Designing a minibinder against a Hexamitinae cyst wall protein

The target is a cyst wall protein from Hexamitinae, or possibly one domain of it: MFLLGSLACTTEKDALMDIYNYNGGDQWKNAASWGVSDNHCNWEGVICNGAKFVIELNLAGQGLTGTLSTSIACLPFLKSFNLNNNQLTSVLDPLISTLQGLQYFQASNAGFTGQIPTSICEMQHLMYLYLDHNAFSGAIPECVGNMTFLREVHLDCNQLSGTVPVGFNTLQYLTELRLQCNPELDCTSELSTRTNFVYVCADADCSGCVIAPTSCPLFVDIPNCGRYYPMVVTPLESKNTKKSQKKSK

The starting binder is: MTLEERIEILLKEYMQKNGINLDHLINANEMLPQAVLEYVLEEGKDDDDSIREAVKFVIDEVMKD

Structure prediction before any mutation:
């Protein structure tokens, strides 16, 4: 369950200032224009469309602290949200699911704890979901099959438990699923090859999550996780794609 | 009627006539009147035809992929 109700949204500029004030903006590494420039579309990390609605918000590495401000829900046209490499100290609020148009949600190493809210499955336009290197616990929501546009899902290096949802099998666009370094995750669920390509990183060393796994093959049958078969390499070899790579490295 | 009330009326008219529905974007409909108002104030024209042009512009921007 998540809190739905009328948020008293005023303007997106006010929403951005709420995030700034609530999440330690006075200590951010690169935010000199926030609250100074009259045009919020010129603020660091902010990209707007022609009507001055925010469509991208990149706060990666700024030093965000505390609980992510609920004013994020007052950016309804947001398509890309990046919180990578921050020091948030809270759960991921189910309110994130109000961002129904969001396509890119990147929160690798953001400081999140608690459970991945099941309301995330309401974000049906999401294509890239990076929640790796956090302290997420509990189960992966079984409803992931509702998120039909997912292309890459990174859940590695957390404290997730339970079984891997078979709903991942229904995601025809999914090409990368990272699940390694979740010591309590039960990977006995069969991940099928129903999609043309499912990529699961197989890093069995979960004693201390590595900062970033190298390029990982998908395994259908790895210990405690699904395994992506080694790719049957065509003459256009590639670990990471069913089509030839046009530019490797 | 105030400018804001006229904007809301003309915005709803435009959306109805063109079959535009943003209910799937939570909080989106609440943000539209203010964006139209800002456009109108920047252009300096607030007659109904100018408001309709502002409405069309704002809606076109949010309907882009």
């Amino acid at each position: 369950m998540f809190l739905l109700g009328s948020l008293a949204c005023t303007t997106e500029k006010d929403a951005l200032m709420d995030i700034y004030n609530y999440n330690g903006g006075d200590q951010w590494k690169n935010a000199a224009s926030w609250g100074v420039s009259d045009n919020h579309c010129n603020w660091e990390g902010v990209i707007c469309n022609g009507a001055k609605f925010v469509i991208e918000l990149n706060l990666a590495g700024q030093g965000l602290t505390g609980t992510l401000s609920t004013s994020i829900a007052c950016l309804p046209f947001l398509k890309s949200f990046n919180l990578n490499n921050n020091q948030l100290t809270s759960v991921l609020d189910p309110l994130i699911s109000t961002l129904q148009g969001l396509q890119y949600f990147q929160a690798s190493n953001a400081g999140f704890t608690g459970q991945i809210p099941t309301s995330i499955c309401e974000m049906q336009h999401l294509m890239y979901l990076y929640l790796d290197h956090n302290a997420f616990s509990g189960a992966i929501p079984e409803c992931v099959g509702n998120m039909t546009f997912l292309r890459e899902v990174h859940l590695d290096c957390n404290q997730l438990s339970g079984t891997v949802p078979v709903g991942f099998n229904t995601l025809q666009y999914l090409t990368e699923l990272r699940l390694q370094c979740n010591p309590e995750l039960d990977c006995t669920s069969e991940l099928s090859t129903r999609t043309n390509f499912v990529y699961v990183c197989a890093d069995a060393d979960c004693s201390g999550c590595v900062i970033a796994p190298t390029s990982c093959p998908l395994f259908v049958d790895i210990p405690n996780c699904g395994r992506y078969y080694p790719m049957v390499v065509t003459p256009l070899e590639s670990k990471n794609t069913k089509k030839s790579q046009k530019k490797s490295k | 009627m105030t400018l804001e009330e006229r904007i809301e009326i003309l915005l709803k008219e435009y959306m109805q006539k063109n079959g535009i529905n943003l209910d799937h974007l939570i909080n989106a409909n609440e943000m539209l009147p203010q964006a139209v108002l800002e456009y109108v104030l920047e252009e300096g024209k607030d007659d109904d035809d100018s408001i309709r042009e502002a409405v069309k512009f704002v809606i076109d921007e949010v309907m882009k992929d």

All structures and effects on binding here are computational predictions, not measurements.

Should the binder mutant F57->E be considered a downgrade from the starting design? Yes, it is predicted to be a large one. F57, in the binder's third helix, lies against G50 and A51 in a target loop. With glutamate there, the binder can no longer be placed reliably. Glycine and alanine offer a surface that a flat ring can cover, but probably little to compensate a charge.

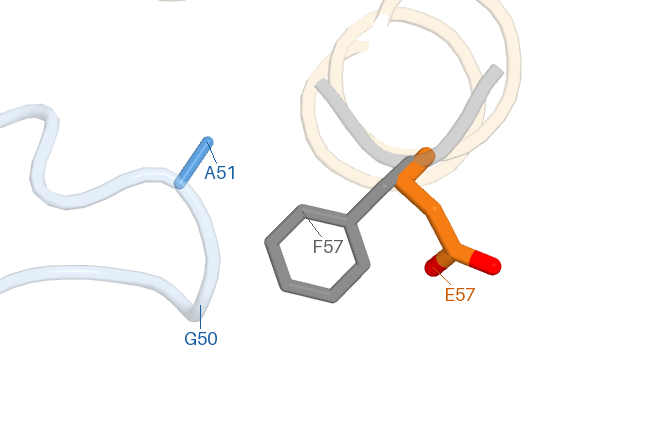
F57->E beside target G50 and A51, with the old side chain in gray, the new one in orange and target residues in blue. These views use one predicted model apiece and draw its polar contacts as dashes; the discussion ignores those that don't recur across predictions.

What is the verdict on E42->F: tighter, looser or the same? Looser, by prediction. E42, in the binder's second helix, forms a salt bridge with target K52. Phenylalanine cannot supply that negative charge, which may be why the mutant has no dependable binding position.

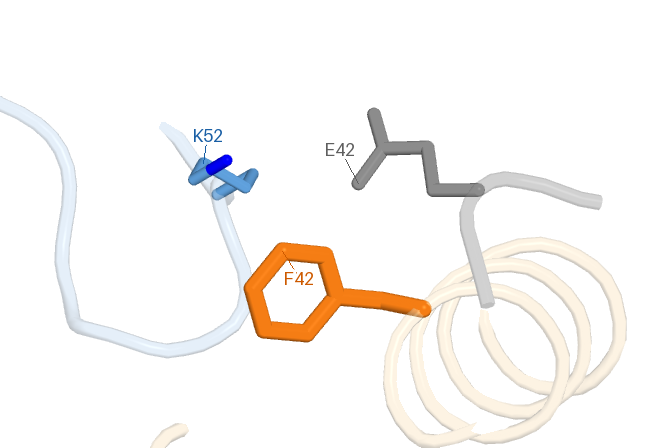
E42->F beside target K52.

What happens to predicted binding with L25->K? It likely goes down. L25, in the loop before the binder's second helix, touches target F77 and Q100. Lysine keeps F77 but loses Q100, and its charge may be unwelcome beside an aromatic ring.

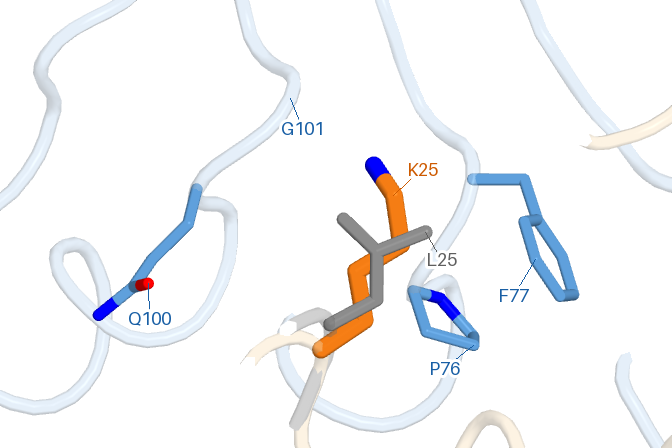
L25->K among target P76, F77, Q100 and G101.

Is E61->D better, worse or the same as the best design so far? It is computed to be much worse. E61, in the binder's third helix, makes a backbone hydrogen bond to target N49, hydrogen bonds to the backbone of G50, and rests against G50 and A51. Aspartate keeps the charge but is one carbon shorter, perhaps too short to reach, and the modelled complex becomes uncertain.

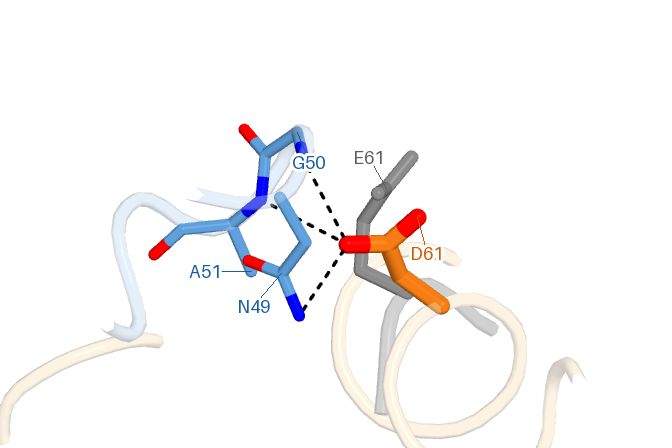
E61->D beside target N49, G50 and A51.

Would E61->N count as a downgrade? Yes, a steep one in the prediction. Asparagine can form hydrogen bonds, but it is as short as aspartate, and no trustworthy arrangement replaces glutamate's hold on target N49, G50 and A51. A polar group alone does not seem to suffice.

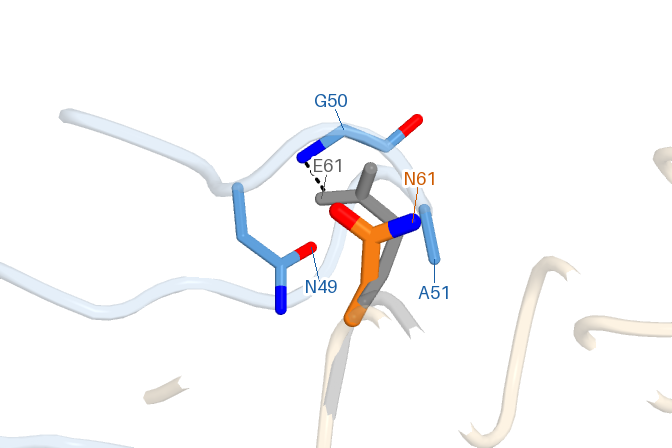
E61->N beside target N49, G50 and A51.

Does E42->W bind more tightly, more loosely or about the same? Far more loosely, according to the prediction. Tryptophan removes the partner for target K52, and the binder's placement is again doubtful. Both aromatic replacements do poorly, which suggests a preference for the acid, though added bulk could also be responsible.

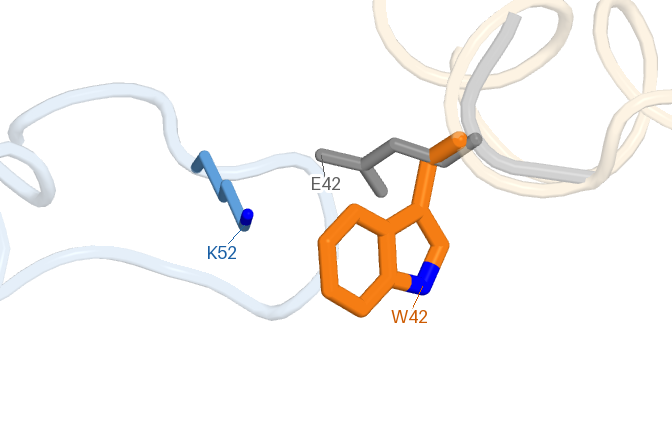
E42->W beside target K52.

What does A35->Q do to binding? It is expected to lower it. A35, in the binder's second helix, sits against the ring of target F53. Glutamine is longer and polar, and yields no convincing complex, so this spot may only have room for something small.

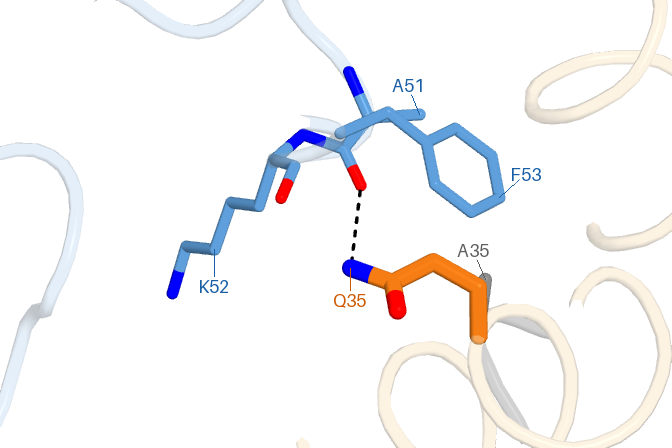
A35->Q near target A51, K52 and F53.

How does E61->A compare with the best design so far? It is predicted to be worse. Alanine cannot make glutamate's side-chain hydrogen bond to target G50, and the docking is unresolved. The drop is smaller than with aspartate or asparagine, possibly because alanine suits a helix better than either.

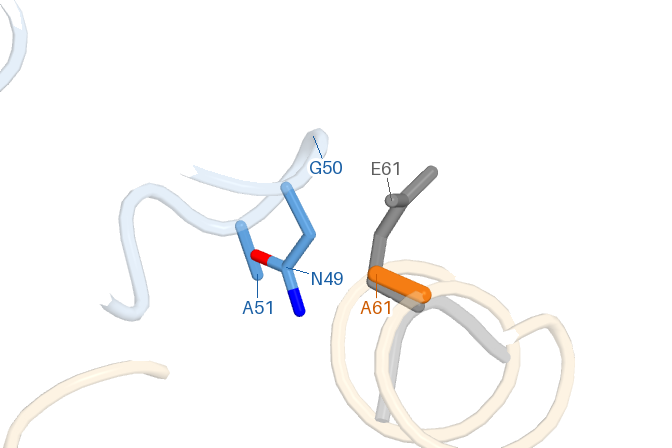
E61->A beside target N49, G50 and A51.

Should P33->A be considered a downgrade? No, it is a predicted upgrade and is carried forward. Neither proline nor alanine at this position in the binder's second helix keeps steady contact with the target. The changes appear in the preceding binder loop: H24 gains target Q100, L25 gains P76, and N27 moves its hydrogen bond from the backbone of A73 to that of C9. Proline interrupts a helix's hydrogen bonding, so replacing it may let the helix and loop settle more favorably.

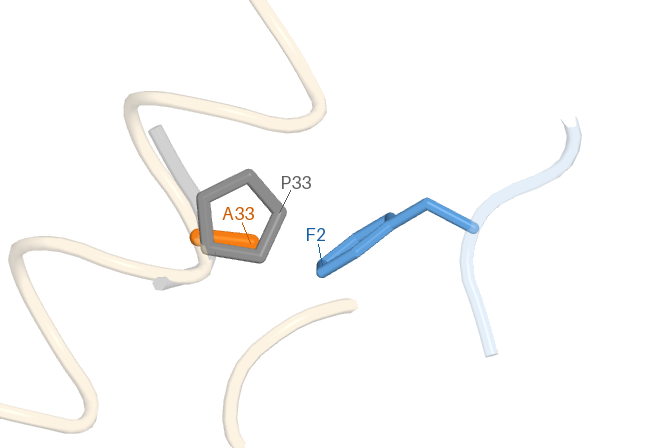
P33->A near target F2, with the old binder laid onto the new pose.

What is the call on L22->F: tighter, looser or the same? Tighter, as modelled, so it joins P33->A in the best design so far. L22, in the same binder loop, only grazes target F77, whereas phenylalanine rests against it. The larger aromatic side chain plausibly closes a gap between nonpolar surfaces.

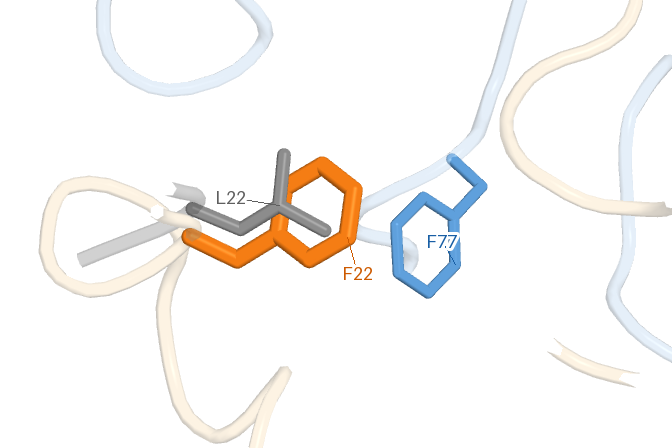
L22->F beside target F77.

What happens to binding with H24->P? It likely falls sharply. Binder H24 touches target Q100, and proline has no lasting contact there. Its neighbors change too: I26 gains target P76, but L25 loses P76 and F77, and N27 loses its hydrogen bond to C9. Proline's restricted backbone probably reshapes the loop.

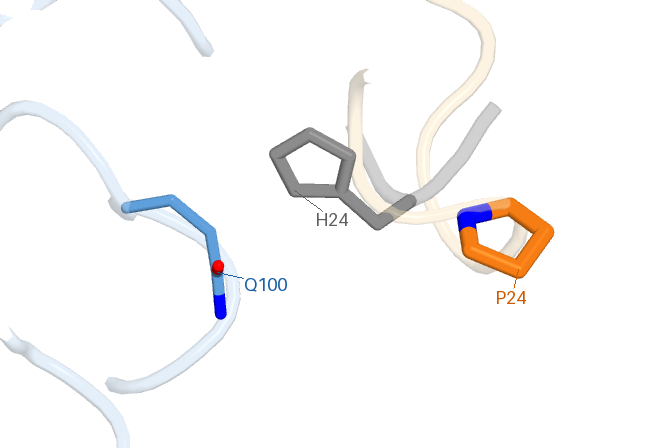
H24->P beside target Q100.

Is L25->Q better, worse or the same? About the same by computation, so leucine stays. In the best design so far, L25 touches target P76 and F77. Glutamine keeps P76 and trades F77 for Q100, while binder N27 gains further contact with C9. This position may accept a neutral polar group more readily than a charge, although lysine was tried in an earlier design.

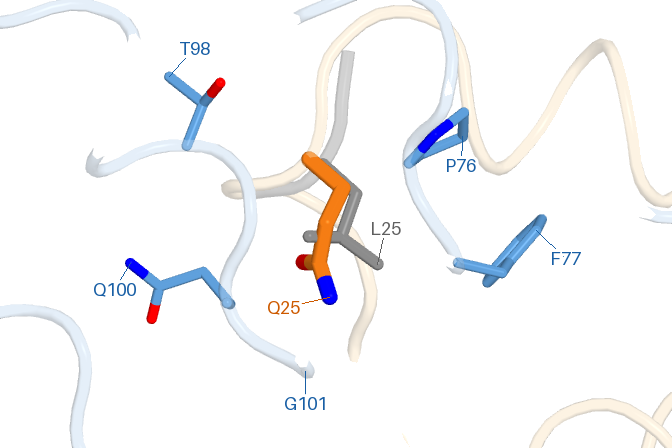
L25->Q among target P76, F77, T98, Q100 and G101.

Is V62->W a downgrade from the best design so far? Yes, a major predicted one. V62, in the binder's third helix, nestles against target F53 and F77. With tryptophan, no credible complex emerges, probably because its double ring is too large for the space valine fills.

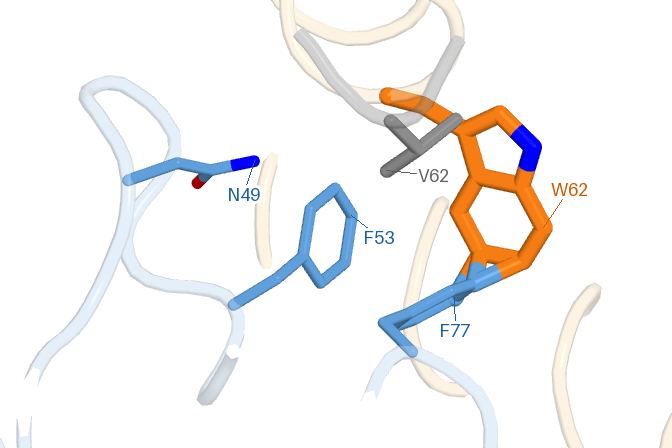
V62->W near target N49, F53 and F77.

Does F22->W make binding tighter, looser or no different? Much looser, in the prediction. Tryptophan touches target F77 just as phenylalanine does, and binder H24 even gains a hydrogen bond to Q100, so the contacts do not explain the drop. Phenylalanine may simply be the best fit of the three side chains compared here.

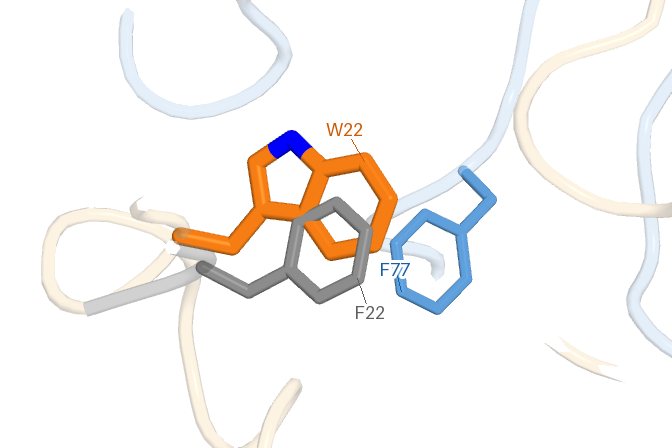
F22->W beside target F77.

What becomes of binding with N21->D? It likely stays put, and the mutation is not kept. Neither asparagine nor aspartate at this binder loop position has a steady target contact, so the added charge presumably has little to act on.

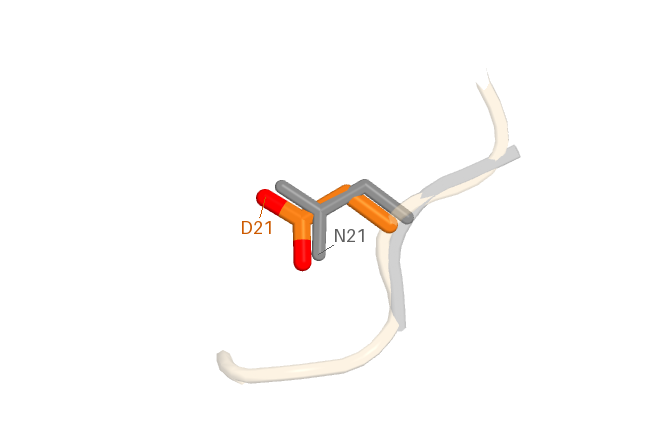
N21->D, with no target residue close enough to be drawn.

The best design overall carries L22->F + P33->A. It is predicted to bind far better than the starting design, with a confidently modelled interface.

Its sequence is: MTLEERIEILLKEYMQKNGINFDHLINANEMLAQAVLEYVLEEGKDDDDSIREAVKFVIDEVMKD

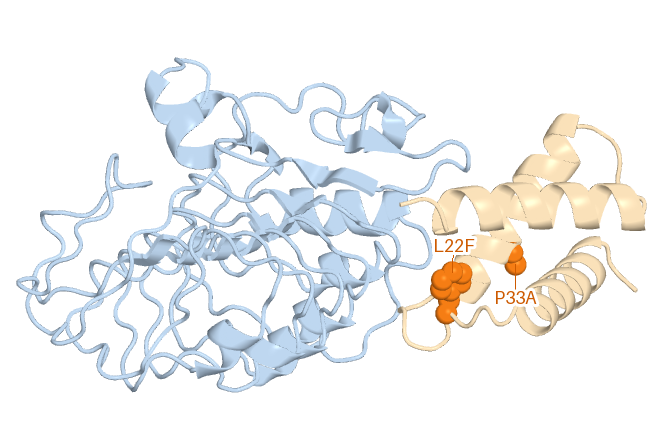
The final complex, with the target in pale blue, the binder in pale orange and the side chains that differ from the start as orange spheres.

What does this target want from a binder? The predictions favor well-fitted nonpolar side chains over target F53, P76 and F77, supplied by binder F22, L25, A28, M31, L32, A35 and V62. Among the residues tried, they favor phenylalanine at 22, small alanine at 35 and compact valine at 62, while 25 accepts leucine or glutamine. The target loop from N49 to A51 is best served by the ring of F57 and the long hydrogen-bonding side chain of E61, with V58 alongside.

The predictions also favor alanine over proline at binder position 33, and an undisturbed loop in which H24 meets target Q100, I26 meets A73 and T98, and N27 bonds to the backbone of C9. Glutamate is preferred to aromatics at 42, although its salt bridge to target K52 is not seen in the final model, where binder D65 pairs with target K79. On the binder, the predictions weigh against tryptophan at 22 or 62, proline at 24, lysine at 25, glutamine at 35, glutamate at 57 and shorter side chains at 61.